# Mutating a minibinder against a sugar phosphate isomerase/epimerase

The starting design is an 89-residue minibinder that rests its second helix and the preceding loop against a sugar phosphate isomerase/epimerase from Spirochaetota. All structures and binding effects here are computed, not measured, and may be mistaken.

Target sequence: MKLCVPSWQMPGSWLENARALASNPWIEGMELLFFSYDEEARSVFAEERDQIARFSERYSFSLHLPDPLRAEALELVEMTNSFVELYIFHPWKQGPEIAGQEAWADTVETLRASYGAERFALEYTGETAFGKSLALFPYTALCADTGCLIRNGQEPLEWIAARHTAIREIHLHAARGGKDHLSLSPEDAWLPGIAAAAAQSDWRVVLETFSLADTETSYEAFRKALP

Starting design: MEAKLVEETEDSLVYEVSVDEEDPELKEKLMELVNEIAKHPNKIAYLEVNTYDEFMTLFLAHKENGFKADLAYKSGQHSAVVDPKARKN

Modelled complex:
Amino acid sequence: MKLCVPSWQMPGSWLENARALASNPWIEGMELLFFSYDEEARSVFAEERDQIARFSERYSFSLHLPDPLRAEALELVEMTNSFVELYIFHPWKQGPEIAGQEAWADTVETLRASYGAERFALEYTGETAFGKSLALFPYTALCADTGCLIRNGQEPLEWIAARHTAIREIHLHAARGGKDHLSLSPEDAWLPGIAAAAAQSDWRVVLETFSLADTETSYEAFRKALP
Amino acid sequence: MEAKLVEETEDSLVYEVSVDEEDPELKEKLMELVNEIAKHPNKIAYLEVNTYDEFMTLFLAHKENGFKADLAYKSGQHSAVVDPKARKN
Repeated sequence: MKLCVPSWQMPGSWLENARALASNPWIEGMELLFFSYDEEARSVFAEERDQIARFSERYSFSLHLPDPLRAEALELVEMTNSFVELYIFHPWKQGPEIAGQEAWADTVETLRASYGAERFALEYTGETAFGKSLALFPYTALCADTGCLIRNGQEPLEWIAARHTAIREIHLHAARGGKDHLSLSPEDAWLPGIAAAAAQSDWRVVLETFSLADTETSYEAFRKALP
Repeated sequence: MEAKLVEETEDSLVYEVSVDEEDPELKEKLMELVNEIAKHPNKIAYLEVNTYDEFMTLFLAHKENGFKADLAYKSGQHSAVVDPKARKN
């Protein structure tokens, strides 16, 4: 497995975070996050892209595609294809300014055909949306999100074990009391089984919290849960 | 959308916010909150949410409306609150 963190652990750009986190030897990979892909985000990333690509000597990169997924993502994948190992995308979700499901599926199919189907993992974000998108791409690689699984009443280890051959990445965080993206705890009874499965895998394990302090707390809990 | 002021200091405001993604009045309610925050030009307002989806809903609504207040979404230690300005700076 590769132990990874999101590209946003402190205020700053992708490159600023990459530089600041490089001194943490336990961080093997980084997932480049795109909360948006508007003109501002596009401009900043374009300026930083070459230097981020040089960090592929330090980090194994994955990339979380912008949600909702639109045709603009084709440009983003093209400029990162040479150094990003895995792309994560959300299921299609109906919404007032969201492209129809057919347009979303056309974008997904274009990406898969152009860069390799195995390079794109569908993330579990909730049972209904995940199920509908999986029906369109039934053999896709998968990303398991443990906080979303917990919030939707799933048992994370059982869910992951049933889909073991399709899993390429885990978004690892806790959900408690109606909150998600919480740090892992030694008291999370589901954690040791996932840590053991990850230790026997080629998975990317992303500690999906958005401050270095919370992510370090998750690292310590995960490390202690390893067999 | 519900917002409750839970802490005020010399330089900050902290609101607990609950978001219904399907609320047709969400943008209007957020604008009303931002206008209230703008009465405190020397303070940073933190909007604490329960889930990542709630954070993204507020983040995108904030970016679309170009609010005039100094607004930062505080990252709570256990919340998916992100400072939108930090991605550029």

Binder Tyr52 lies among target Phe35, His181 and Phe210, with binder Met56 and Phe59 also against Phe35. The backbones of binder Asn50 and Tyr52 hydrogen-bond to target Asp180. Binder Lys63 forms salt bridges with target Asp38 and Glu40, as binder Glu21 does with target Lys93. Each trial is compared with the parent sequence, the best design up to that point.

## Trial 1: L33F, Y52K, H78F, R87K

With L33F, Y52K, H78F and R87K, predicted binding weakens sharply. No reliable bound arrangement emerges. Of these binder positions, only 52 has substantial target contact in the parent. Placing a charge among the target's rings is a likely cause, although the mutations are not separated.

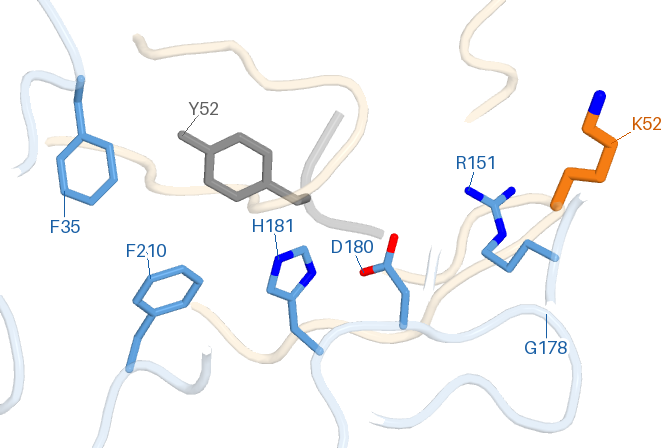
Y52K overlaid on the parent's pose near target Phe35, His181 and Phe210, with the old side chain gray, the new one orange and target residues blue. Each close-up shows one of several predicted models, with close polar atoms joined by dashes; some don't hold up in repeat predictions, and the text doesn't count them.

## Trial 2: N50H

In silico, N50H should lower affinity for the target. Binder Asn50 rests against target Lys179 and pairs its backbone with that of Asp180. The histidine variant cannot be placed with confidence, so its contacts are unknown.

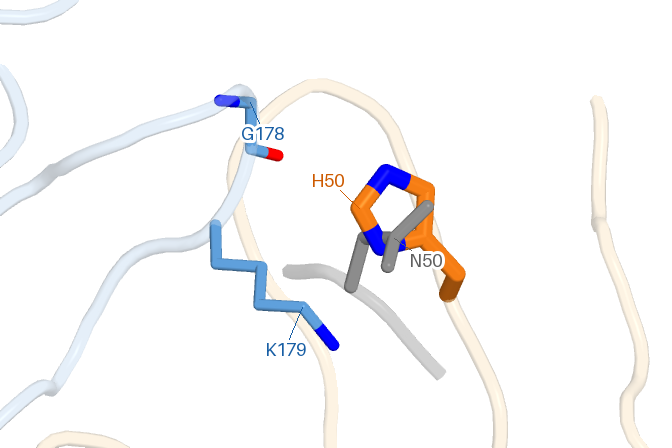
N50H overlaid on the parent's pose beside target Gly178 and Lys179.

## Trial 3: K27L

The computed affinity of the K27L variant, set against the parent sequence, comes out about even. Binder Lys27, in the first helix, only grazes target Glu97, so there is probably little to lose. Leucine finds no lasting contact, although the pose shifts, and is not adopted.

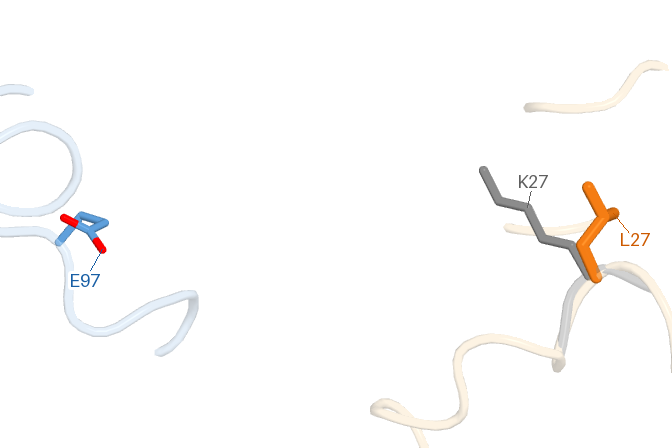
K27L near target Glu97.

## Trial 4: N50T

Given N50T, the variant is expected to fall short of the parent sequence in binding the target. Its placement is uncertain. Threonine branches close to the main chain and might disturb the loop's pairing with target Asp180, but no contact confirms this.

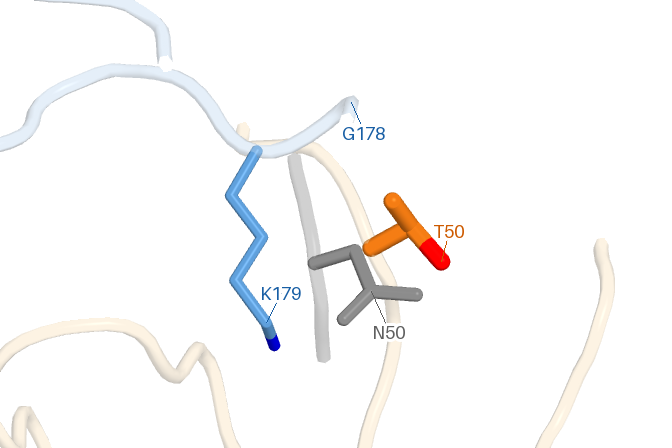
N50T beside target Gly178 and Lys179.

## Trial 5: T51K

With T51K, modelled binding weakens. Binder Thr51 touches target Arg151 and Asp180, whereas the lysine variant has no dependable pose. Repulsion from that arginine is one possible reason. The starting design remains the parent sequence.

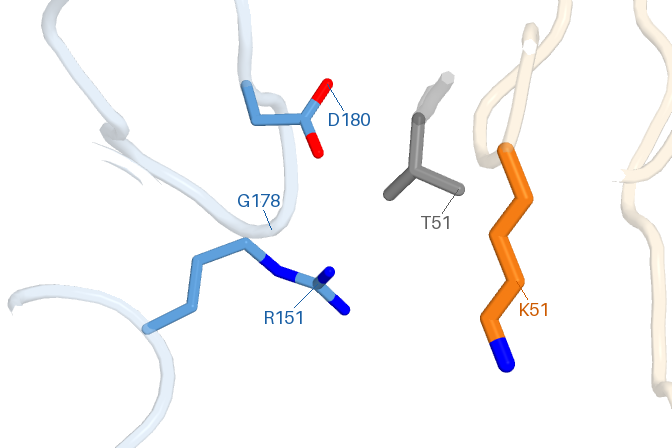
T51K overlaid on the parent's pose near target Arg151 and Asp180.

## Trial 6: Y73Q, A80L

In silico, Y73Q and A80L together should raise affinity for the target. Neither original residue holds a stable contact. In a shifted pose, binder Gln73 hydrogen-bonds to the backbone of target Gln9 and Phe210, and joins binder Leu71 against target Trp8. Binder Leu80 stays out of contact, which suggests that the gain comes from engaging the fourth strand, though either mutation could promote this. Both are carried forward.

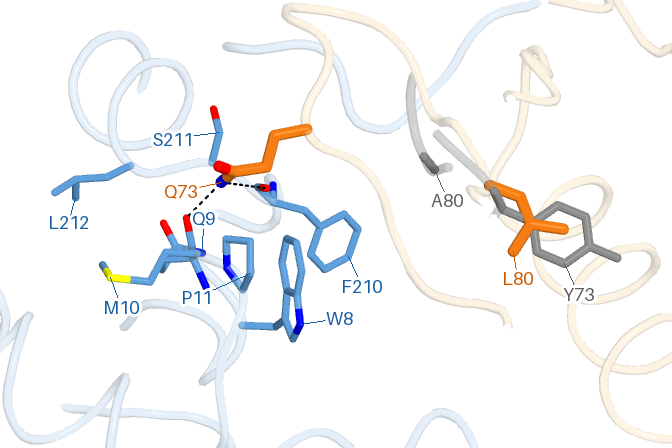
Y73Q and A80L, with the old binder overlaid on the new pose, and target Trp8, Gln9 and Phe210.

## Trial 7: V14I, Y52F, M56L, H62F

The predicted affinity of the variant carrying V14I, Y52F, M56L and H62F comes out ahead of the parent's. Binder Phe52 retains the tyrosine's contacts, so the hydroxyl appears dispensable, and binder Leu56 still meets target Phe35. Binder positions 14 and 62 remain outside the interface. Elsewhere, binder Leu60 reaches target Ser36, and binder His78 hydrogen-bonds to the backbone of target Asp180. All four mutations are kept, their individual contributions unknown.

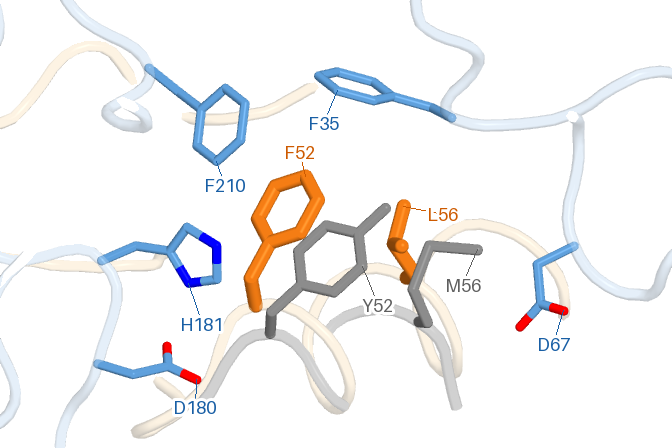
Y52F and M56L with target Phe35, His181 and Phe210.

## Trial 8: N50S

Given N50S, the variant is expected to bind less well than the parent sequence. Serine preserves both the contact with target Lys179 and the backbone pairing with Asp180, so the contacts do not explain the loss.

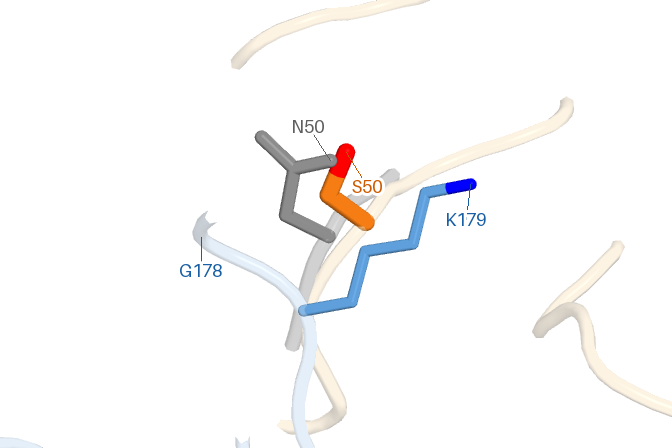
N50S beside target Gly178 and Lys179.

## Trial 9: N50W, Q73M

With N50W and Q73M, predicted binding holds roughly steady. Binder Trp50 keeps the asparagine's contacts and adds target Gly178. Binder Met73 gives up the glutamine's packing against target Trp8 and Pro11 and its hydrogen bond to Phe210, while binder Ser75, Gly76 and His78 also lose hydrogen bonds. A gain may be offsetting a loss, and neither mutation is kept.

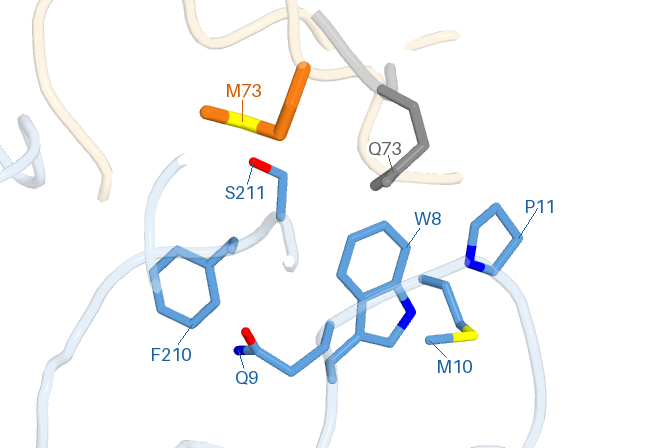
Q73M near target Trp8, Pro11, Phe210 and Ser211.

## Trial 10: F52W

In silico, F52W should reduce affinity. Tryptophan meets the same target residues as phenylalanine, but binder Phe55 loses target Phe35 and binder Phe59 loses target Ser36. The larger ring may prevent the rest of the helix from settling closely.

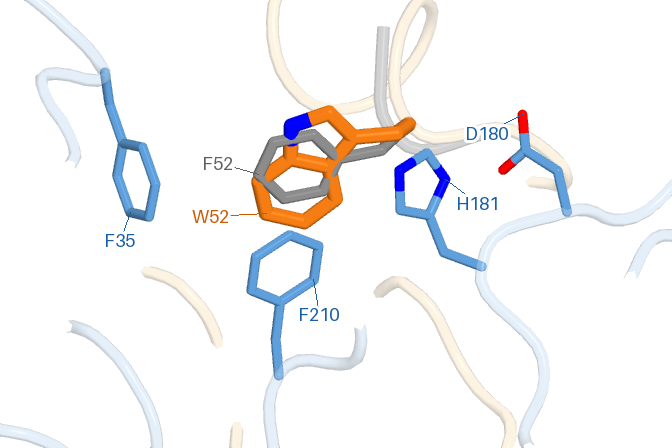
F52W among target Phe35, His181 and Phe210.

## Trial 11: A72L

The computed affinity of the A72L variant, set against the parent sequence, comes out ahead. Neither residue has a lasting target contact, so the effect is probably indirect, through the seating of the fourth strand. Binder Asp70 now touches target Trp8, to which the backbone of binder Leu71 hydrogen-bonds. Binder Gln73 leaves target Trp8 and Pro11 and bonds to the His181 backbone. Leucine is carried forward.

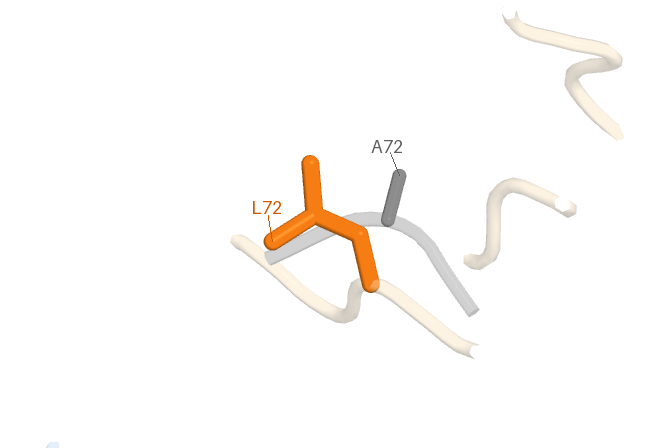
A72L, with no target residue close enough to draw.

## Trial 12: G76E

Given G76E, the variant is expected to trail the parent sequence in binding. The backbone of binder Gly76 hydrogen-bonds to target Asp214. Glutamate instead forms a salt bridge with target Arg176 and contacts Leu182 and Ser183. However, the newly gained contacts with target Trp8 disappear, as does that of binder Phe55 with target Phe35. These losses apparently outweigh the local gains.

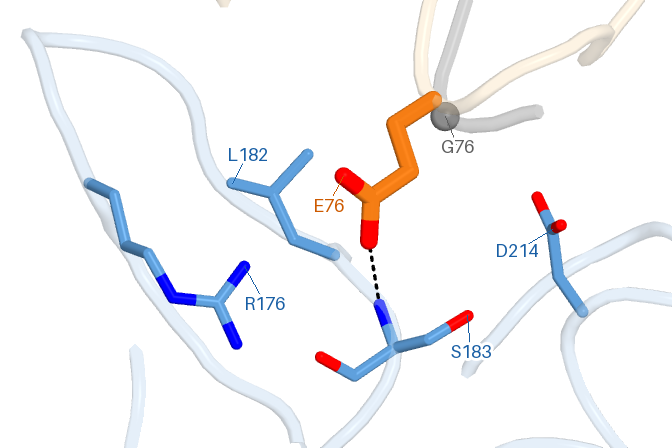
G76E with target Arg176, Leu182, Ser183 and Asp214.

## Trial 13: H78F

With H78F, predicted binding improves. Phenylalanine forfeits the histidine's hydrogen bond to target Asp180 but lies against Phe210 as well as His181. A nonpolar side chain seems to suit this aromatic patch, even though binder Gln73 loses some contact. The mutation is kept, and its presence in trial 1 shows how a poor combination can contain a change that helps in another setting.

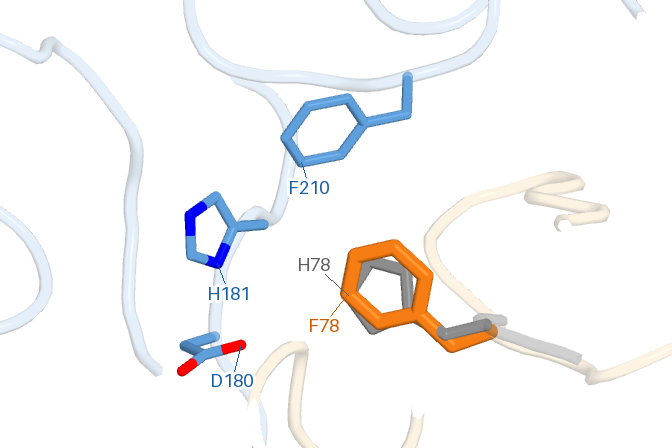
H78F beside target Asp180, His181 and Phe210.

## Trial 14: T51Y, F52M, L71M, S75Y

In silico, T51Y, F52M, L71M and S75Y should lower affinity greatly. Binder Tyr51 spreads over target Arg151 and residues 178 to 180, and both methionines keep their predecessors' partners, but binder Tyr75 loses the serine's backbone hydrogen bond to target Asp214. The contacts hardly explain so large a drop, though removing the ring at binder position 52 may contribute.

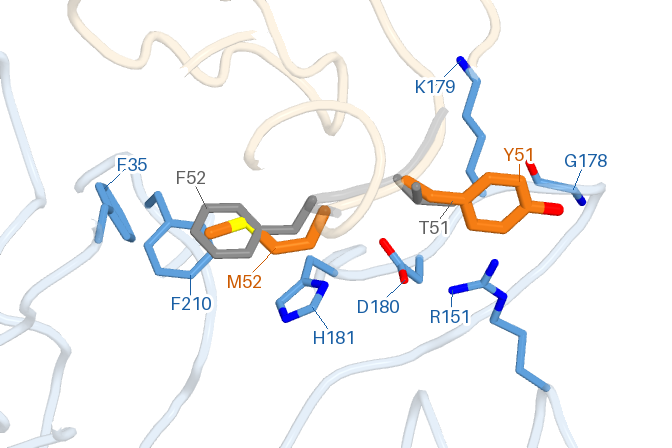
F52M and T51Y with target Phe35, Arg151, Asp180 and Phe210.

## Trial 15: F52V, Q73L

The modelled affinity of the variant with F52V and Q73L comes out far behind the parent's. The shorter binder Val52 no longer reaches target Phe35, and binder Leu73 cannot make the glutamine's side-chain hydrogen bonds to target His181 and Phe210. Contacts with target Trp8 and Asp214 also thin out. Either mutation, or both, could be responsible.

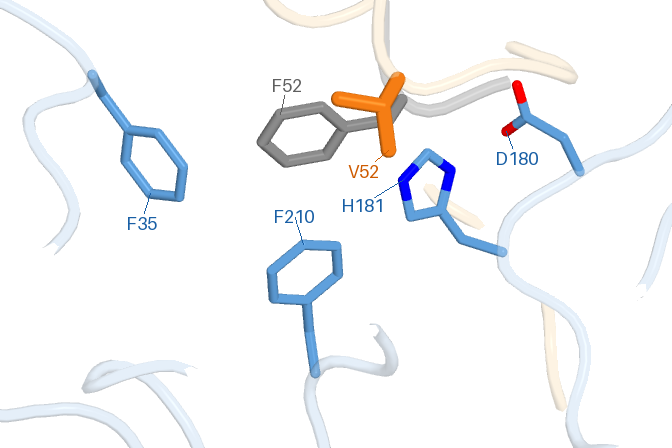
F52V among target Phe35, His181 and Phe210.

## Trial 16: E21K, E28K, D70T, F78I

Given E21K, E28K, D70T and F78I, the variant is expected to surpass the parent sequence in binding the target. The contacts offer no clear reason. Binder Lys21 faces target Lys93 with a like charge in place of a salt bridge, and binder Lys28 has no stable partner. Binder Thr70 stays against target Trp8. Binder Ile78 only brushes the target, while binder Gln73 regains its packing against target Phe210. All four mutations are carried forward.

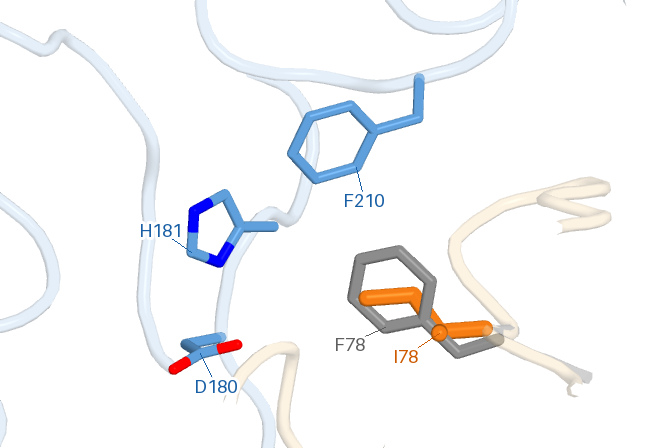
F78I near target Asp180, His181 and Phe210.

## Trial 17: H40Y

With H40Y, computed binding is essentially unchanged. Neither residue at this binder loop position keeps contact with the target, and the parent sequence stands.

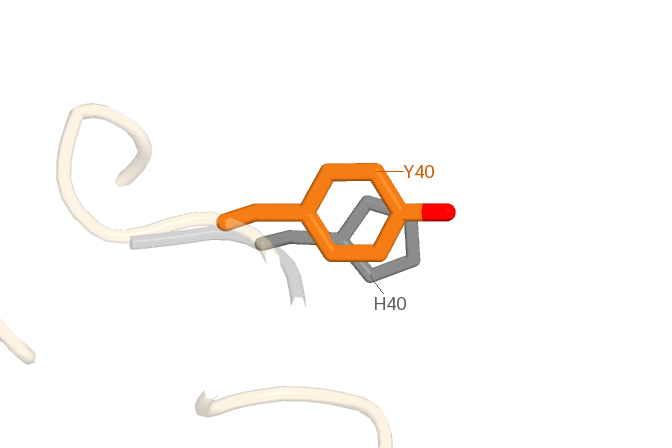
H40Y, with no target residue near enough to show.

## The final design and what the target favors

The best design comes from trial 16 and is predicted to bind far better than the start. It carries V14I, E21K, E28K, Y52F, M56L, H62F, D70T, A72L, Y73Q, H78I and A80L.

Final design: MEAKLVEETEDSLIYEVSVDKEDPELKKKLMELVNEIAKHPNKIAYLEVNTFDEFLTLFLAFKENGFKATLLQKSGQISLVVDPKARKN

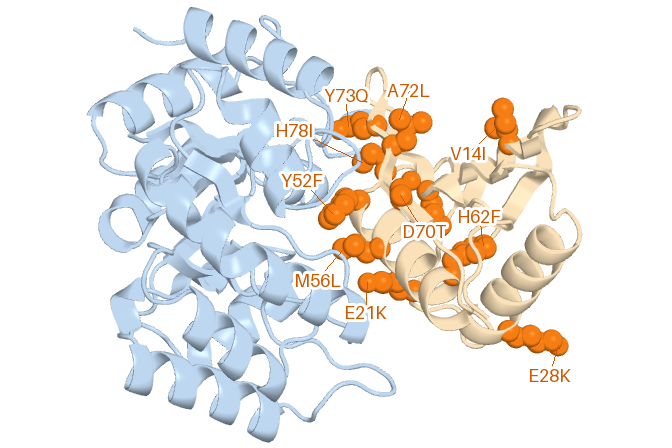
The final complex, with the target pale blue, the binder pale orange and side chains that differ from the start as orange spheres.

The predictions favor a hydrophobic binder face over target Phe35, His181 and Phe210. Phenylalanine suits its centre at binder position 52, supported by Phe55, Leu56 and Phe59. Tryptophan at 52 fares worse, and lysine, methionine and valine appear only in combinations that fare far worse. Binder position 78 accepts nonpolar residues, with phenylalanine preferred to histidine and isoleucine succeeding alongside other mutations.

The binder's fourth strand provides a second anchor, with Thr70 and Leu71 against target Trp8. Here the predictions favor leucine at binder position 72 and a glutamine at 73 that can hydrogen-bond to the target backbone. At the edge, binder Lys63 retains its salt bridges to target Asp38 and Glu40, although no trial tests their value.

In the binder's loops, the predictions favor keeping Asn50 and Thr51 beside target Asp180, and Gly76 beside target Asp214. They argue against histidine, threonine or serine at 50, lysine at 51 and glutamate at 76, whose new salt bridge comes at the expense of established contacts elsewhere.